Engineer: The target is a NUDIX hydrolase from Lactobacillaceae: MAPEIVFGKKDPAIQYKKRIGAYIVIPDVSEENILVVSPPNKTFLLPGGGIEAGEDDIATISRELIEEVGGTITINCYLGAASEYFYSTFRHSGYYHPAHFYSGKNFVKIQEPLEGDFNRISWMPVKEAQQKLKRPTHRWAVKQWLQRPRNTFKDTF

The starting design is a 65-residue minibinder: VPEDEKNIDPAEMKDAIKSARAKGFTAELVRKNGPRLPIRGLSDEEAELMRRALRALQYHLRAWQ

The predicted pose of the binder on its target:
Amino acid sequence: MAPEIVFGKKDPAIQYKKRIGAYIVIPDVSEENILVVSPPNKTFLLPGGGIEAGEDDIATISRELIEEVGGTITINCYLGAASEYFYSTFRHSGYYHPAHFYSGKNFVKIQEPLEGDFNRISWMPVKEAQQKLKRPTHRWAVKQWLQRPRNTFKDTF
Amino acid sequence: VPEDEKNIDPAEMKDAIKSARAKGFTAELVRKNGPRLPIRGLSDEEAELMRRALRALQYHLRAWQ
Repeated sequence: MAPEIVFGKKDPAIQYKKRIGAYIVIPDVSEENILVVSPPNKTFLLPGGGIEAGEDDIATISRELIEEVGGTITINCYLGAASEYFYSTFRHSGYYHPAHFYSGKNFVKIQEPLEGDFNRISWMPVKEAQQKLKRPTHRWAVKQWLQRPRNTFKDTF
Repeated sequence: VPEDEKNIDPAEMKDAIKSARAKGFTAELVRKNGPRLPIRGLSDEEAELMRRALRALQYHLRAWQ
């Protein structure tokens, strides 16, 4: 097992609240662009979010895709896990955010996204996403997707 | 608008969106009314947190245009 990839600095004086997430890299057919979600604060994120009670990673990703994008995906492979420590001045709380990352294929839009009046979605060039994705864990995941073994998914997962 | 609301983390922005949707508030209602939207069924502390979240969301929705 690879060691944990961690971003941000843990302050030993803080009791961190744990929020586990699952996210997905969804390339278009050309693999030159990936799907990103933008909430109103002008940030860019991979589709995904926090795991809710009773969900595994895949259930989380499926629910979040309907909420944020209005679509479905086939999971291609697991890209790995990365975590972030951060402090929220808005909530006056520290957070530990471990996240699991996947790639997808065969994206199909099936409805308007449930959060569509709050969020924007776009296909962003991969190099642009590596610079503009808000979270270091999300930028790390795109790098893992770029470095993935090609044409070996069926042999390795 | 307080600085911590301008700098709200995307995870907290997502929480704010979910809270607004749970109350039936569309983005247009939040953009127009923000923290003035009626908040019922919450303690005083919870209502204040939601009012702060709606003000943050309003600020960013207005700035997005």

What is the site like?

Analyst: The target offers exposed aromatic rings at F90 and F118, a loop around P40 and N41, a strand surface bearing F86, Y95 and H97, and an acidic cluster of E64, E67, E68 and E115. The binder meets them mainly with helices 2 and 4. All structures and binding effects here come from computation, not measurement.

Engineer: The starting design is our reference until something beats it. The first round pairs M13S in helix 2 with W64Y in helix 4. M13 touches target P40 and N41, while W64 covers target P39, P40 and F118 through R120. Does binding survive intact?

Analyst: No, it is predicted to weaken. S13 touches target P39 and hydrogen-bonds to N41, while Y64 keeps only target P40 and R120. The smaller side chains may cover the site less well, but neither can be blamed alone.

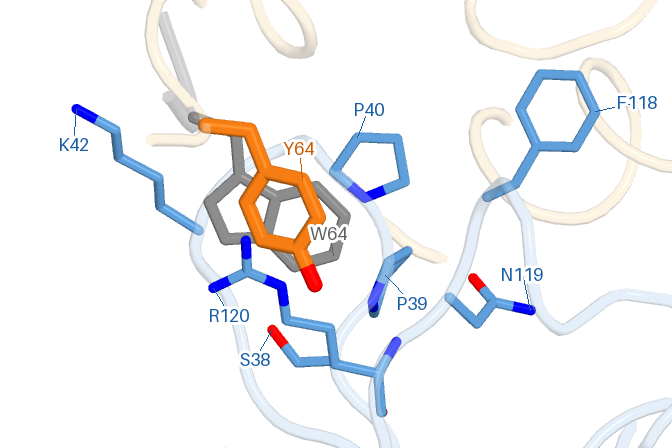
W64Y, with the old side chain gray, the new one orange, and target residues including P40, F118 and R120 blue. The close-ups each come from a single predicted structure, whose polar contacts are dashed; the discussion ignores those that don't recur across predictions.

Engineer: Next come the loop substitutions D9Y and T26K. D9 rests on target F86 and forms a salt bridge with R135; T26 only grazes target D117 and F118. Would you expect these to help engagement?

Analyst: No, they should hinder it greatly. No reliable bound arrangement emerges. Losing the salt bridge is a plausible cause, though T26K could contribute.

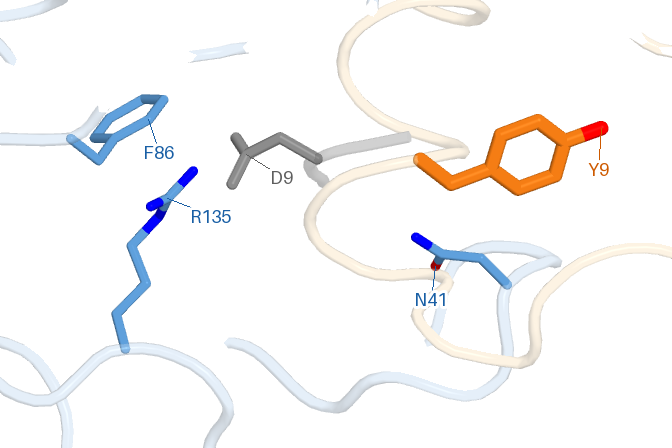
D9Y overlaid on the reference pose, near target N41, F86 and R135.

Engineer: In helix 3, A27 lies against target D117 and F118, with a backbone hydrogen bond to D117. Would A27D bind weaker than the reference, or stronger?

Analyst: Weaker, the prediction says. D27 keeps both neighbors but brings a negative charge close to target D117. That repulsion probably outweighs the contacts gained elsewhere.

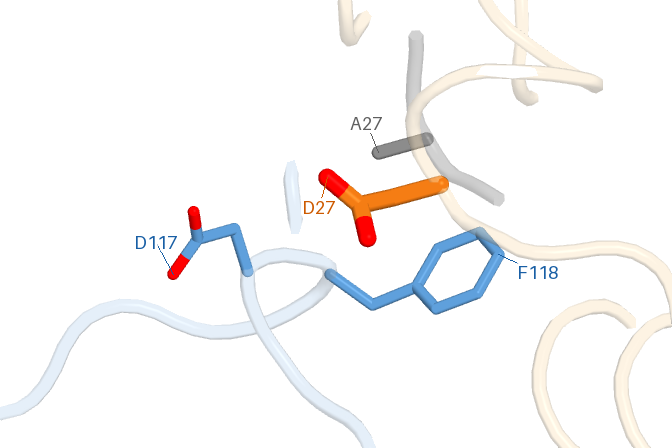
A27D beside target D117 and F118.

Engineer: L57 in helix 4 leans on target F118. Describe the change in predicted affinity from L57E.

Analyst: Predicted affinity falls sharply, and the binder cannot be placed with confidence. A carboxylate is costly to pull out of water, so it probably makes a poor substitute for leucine against an aromatic ring.

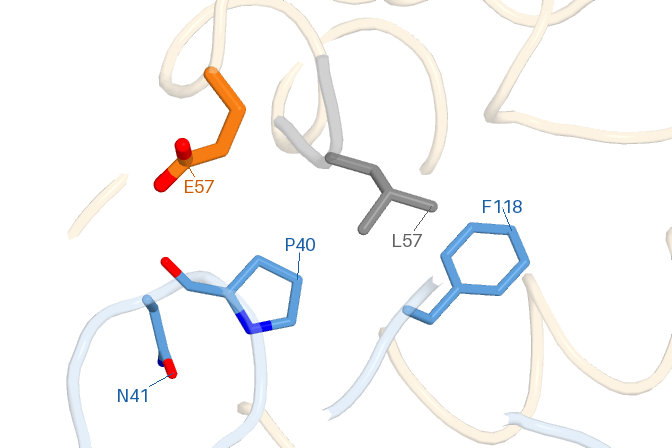
L57E overlaid on the reference pose, near target P40, N41 and F118.

Engineer: In helix 2, A11 hardly reaches target R135, and K14 forms salt bridges with target E64 and E68. Is A11I with K14R bad news for binding?

Analyst: No, it is predicted to be good news, and this becomes the reference. I11 settles against target F86 and H97, while R14 keeps the salt bridges and adds target E115. Either the added nonpolar bulk or the wider charge pairing could explain the gain.

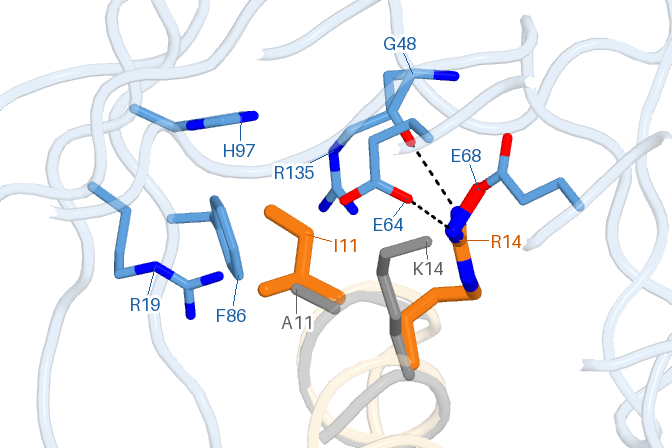
A11I and K14R among target residues including E64, E68, F86 and H97.

Engineer: E5 in helix 1 touches target F90, and the binder's loop residue F25 just brushes target F118. Should E5D with F25G be avoided?

Analyst: Yes, predicted binding drops steeply, leaving no trustworthy pose. Aspartate may fall short of target F90, or glycine may loosen the binder's loop; this round cannot separate them.

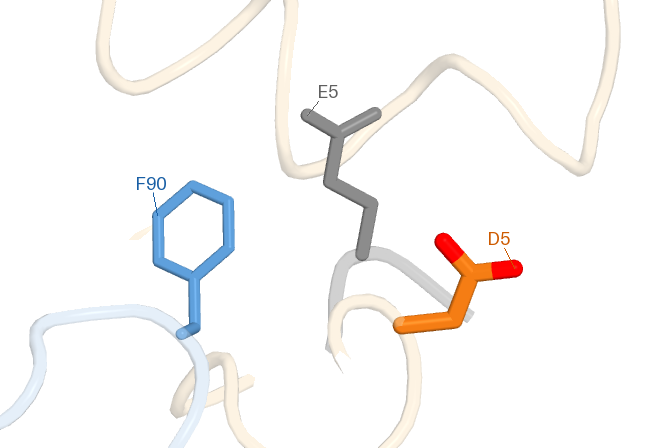
E5D overlaid on the reference pose, beside target F90.

Engineer: D4 in helix 1 now touches target T89 and hydrogen-bonds to H92. Does binding survive D4N?

Analyst: Yes, it is predicted to stay about the same, so the reference stands. N4 hydrogen-bonds to the backbone of target T89 and touches T89 and F90. The negative charge seems dispensable here.

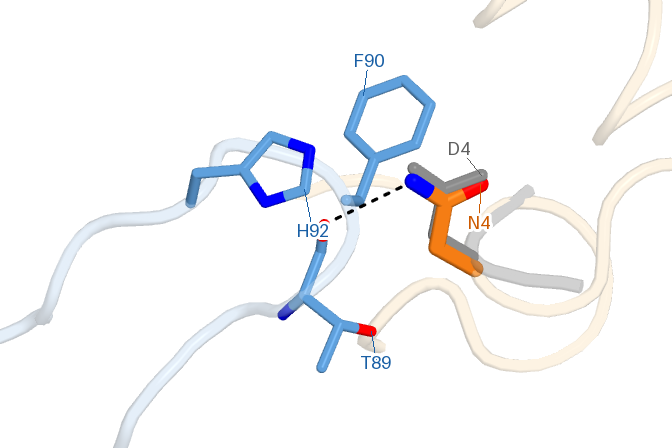
D4N with target T89, F90 and H92.

Engineer: D15 in helix 2 forms a salt bridge with target R19, and L61 in helix 4 sits against target P40 and F118. Would you expect D15E with L61W to help?

Analyst: No, they should hinder engagement badly. E15 keeps the bridge, and W61 keeps its neighbors while adding target D117. However, binder I11 loses target F86, and binder E12 loses target Y95. Extra bulk at either position may nudge helix 2 off the strand surface.

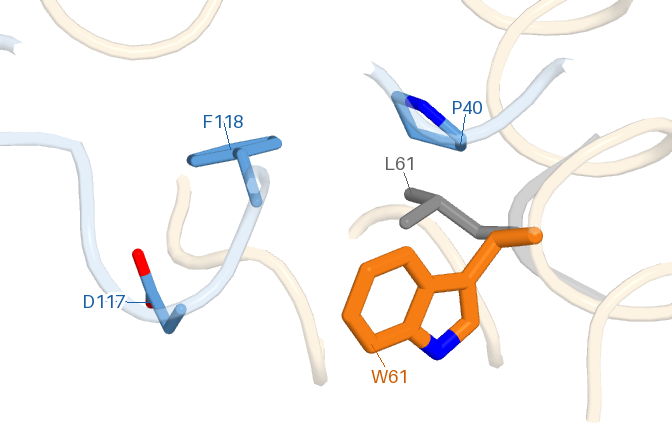
L61W with target P40, D117 and F118.

Engineer: R52 in helix 4 lies on target F90 and hydrogen-bonds to its backbone. Would R52Q bind weaker or stronger?

Analyst: Much weaker, by the prediction, with no dependable pose. Glutamine probably lacks the reach and broad, flat tip that let arginine meet both ring and backbone.

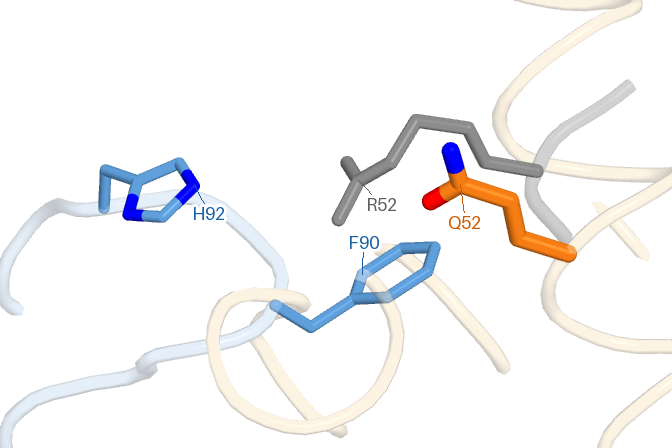
R52Q overlaid on the reference pose, near target F90 and H92.

Engineer: Binder W64 now spreads over target P39, P40, K42 and F118 through R120, and hydrogen-bonds to the P40 backbone. How does W64R change predicted affinity?

Analyst: Predicted affinity rises, and W64R joins the reference. R64 touches target K42 and R120 and hydrogen-bonds to the F118 backbone. That bond may help, but with less packing and a like charge nearby at target R120, the contacts do not fully explain the gain.

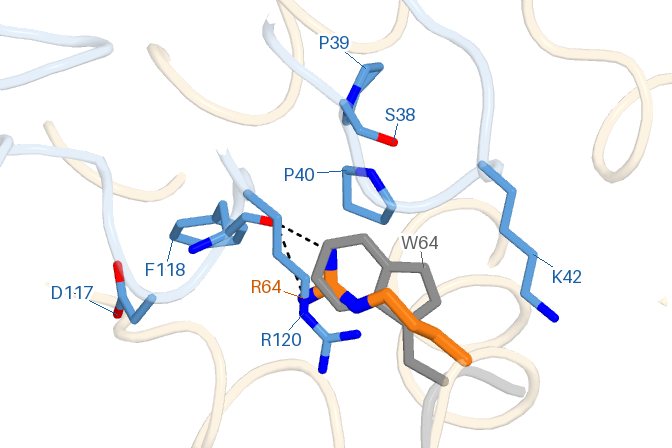
W64R among target residues including P40, K42, F118 and R120.

Engineer: Binder D9 still meets target F86 and R135, and binder R52 holds target F90. Is D9G with R52A bad news?

Analyst: Yes, very bad news for predicted binding, and no convincing complex forms. Both side chains are stripped back, presumably costing their interactions, though their shares in the loss are unknown.

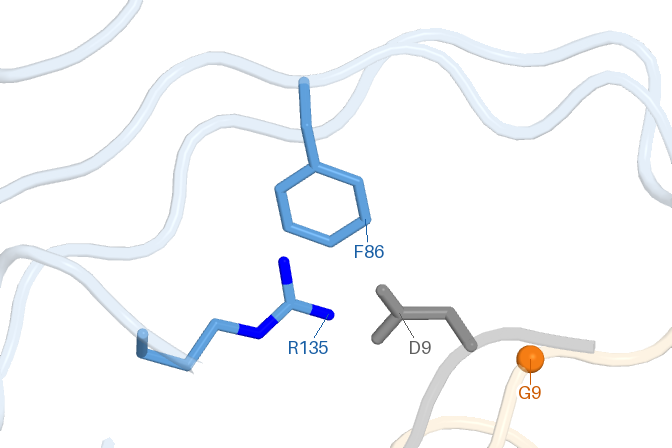
D9G with target F86 and R135.

Engineer: E12 in helix 2 hydrogen-bonds to target S88 and Y95 and touches F90, R91 and Y95. A53 in helix 4 skims target F90. Should E12H with A53I be avoided?

Analyst: Yes, computed binding drops heavily. H12 hydrogen-bonds to target R91 and H97 instead, and I53 presses on target F90. The pose shifts, and helix 1 loses contact with target T89, F90 and H92. Either substitution might force that rearrangement.

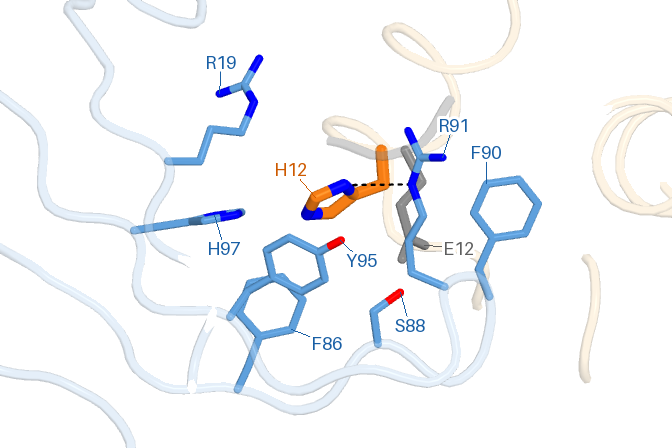
E12H among target residues including S88, R91, Y95 and H97.

Engineer: Binder E12 therefore keeps its bonds to target S88 and Y95. Does binding survive E12D alone?

Analyst: Yes, and it is predicted to improve, making this the reference. D12 keeps the same partners, while binder D4 trades target H92 for F90. The contacts offer no clear explanation, though a shorter acid may give up less flexibility on binding.

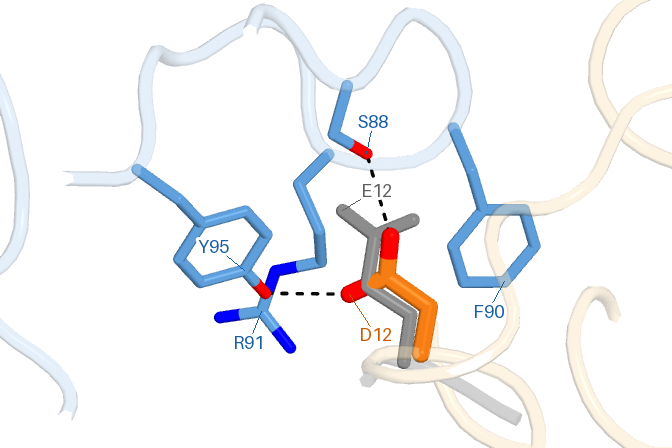
E12D with target S88, F90, R91 and Y95.

Engineer: Binder R14 now forms salt bridges with target E64, E67, E68 and E115. Would you expect R14Q to help?

Analyst: No, it should hinder engagement severely, and the binder's placement becomes uncertain. Neutral, polar glutamine probably gives up the salt bridges without offering anything in return.

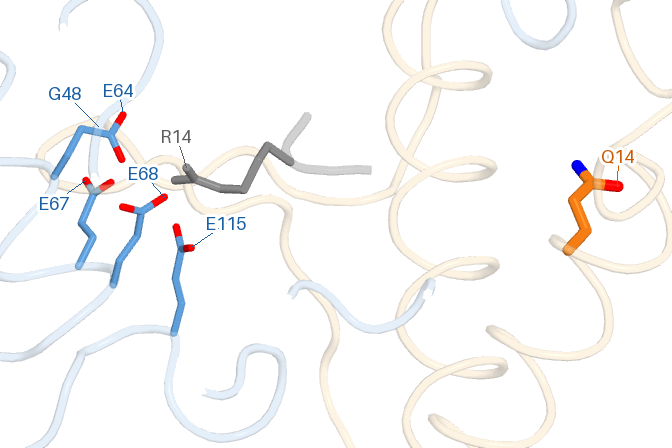
R14Q overlaid on the reference pose, near target E64, E67, E68 and E115.

Engineer: With binder R14 still in that acidic cluster, would R14K bind weaker or stronger?

Analyst: Probably neither; the predictions are roughly equal, and R14 stays. Lysine makes the same salt bridges. This suggests that A11I supplies most of the earlier paired gain, although the surrounding design now differs.

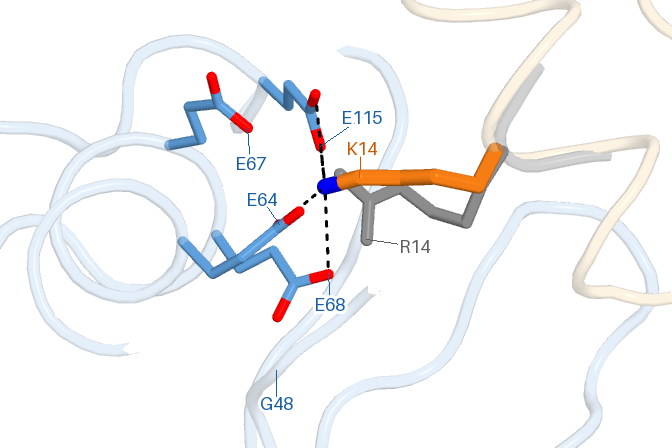
R14K with target G48, E64, E67, E68 and E115.

Engineer: The binder's loop residue I8 touches target F90 and makes a backbone hydrogen bond to N41. I17 in helix 2 nestles against target P40, E115 and F118. What do I8A and I17V do to predicted affinity?

Analyst: It falls a long way, with no credible pose. Trimming these side chains probably leaves gaps beside the target's aromatic rings, but either could dominate.

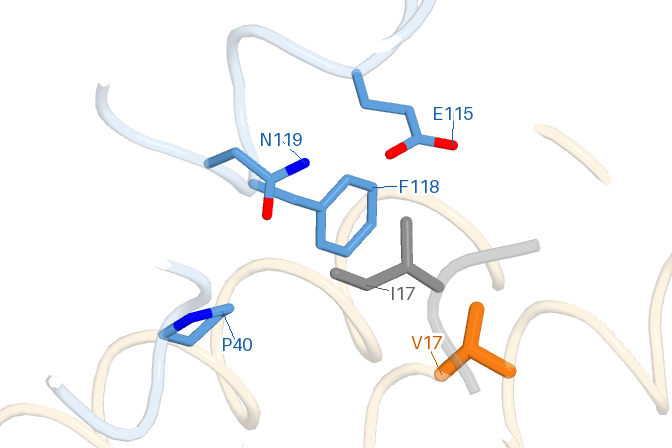
I17V overlaid on the reference pose, near target P40, E115, F118 and N119.

Engineer: Binder D4 touches target T89 and F90, and binder R14 pairs with the acidic cluster. Is D4E with R14M bad news?

Analyst: No, neither good nor bad in the prediction, so the reference holds. E4 keeps the same neighbors. M14 loses the salt bridges but fits against target P39, E68 and N119. Packing may replace charge pairing here, although E4 could also compensate.

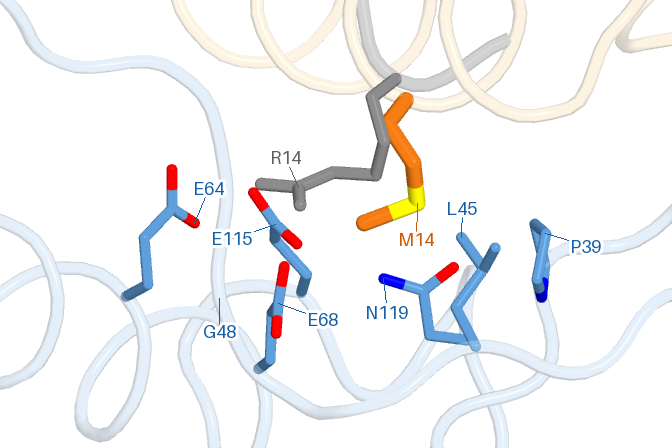
R14M among target residues including P39, E68 and N119.

Engineer: In helix 2, I11 contacts target R19, F86, Y95 and H97. K18 forms salt bridges with target E64 and E67, close to the like-charged R63. Should I11Y with K18Y be avoided?

Analyst: Yes, predicted binding drops. Y11 keeps target F86 and H97, adds R135 and hydrogen-bonds to H138, but Y18 scarcely reaches target E67, and binder D12 loses target Y95. The lost salt bridges or crowding at the strand surface may be responsible.

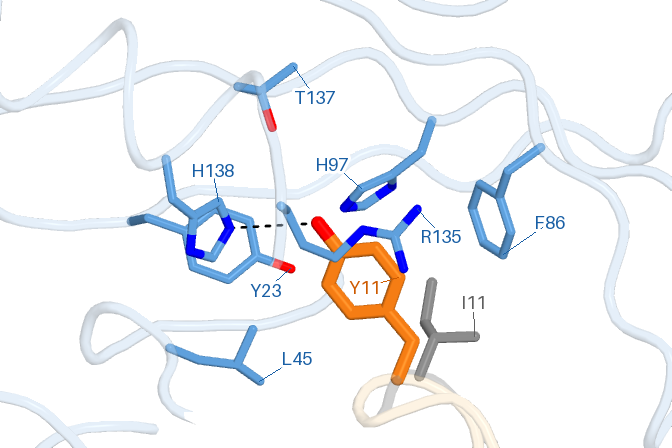
I11Y among target residues including F86, H97, R135 and H138.

Engineer: Which design comes out best overall?

Analyst: The one carrying A11I, E12D, K14R and W64R: VPEDEKNIDPIDMRDAIKSARAKGFTAELVRKNGPRLPIRGLSDEEAELMRRALRALQYHLRARQ

It is predicted to bind far better than the start, with a confidently modelled interface.

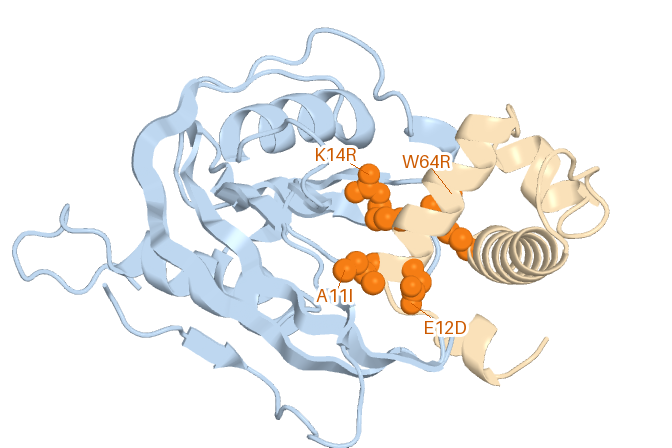
The final complex, with the target pale blue, the binder pale orange and the substituted side chains as orange spheres.

Engineer: So what does this target want from a binder?

Analyst: The predictions favor a closely fitted helix 2: isoleucine at 11 against target F86 and H97, a short acid at 12 for target S88 and Y95, and arginine or lysine at 14 facing the acidic cluster. Methionine is tolerated at 14, at least alongside D4E, but glutamine is not.

In helix 4, they favor arginine at 52 on target F90, leucine at 57 on target F118, and arginine at 64 reaching that residue's backbone. Binder position 4 is forgiving. Paired substitutions suggest, less firmly, keeping binder I8, D9, I17 and K18.

They argue against acids near target D117 and F118, against shortening binder R52 and, more tentatively, against bulky rings at binder positions 11, 12 and 61.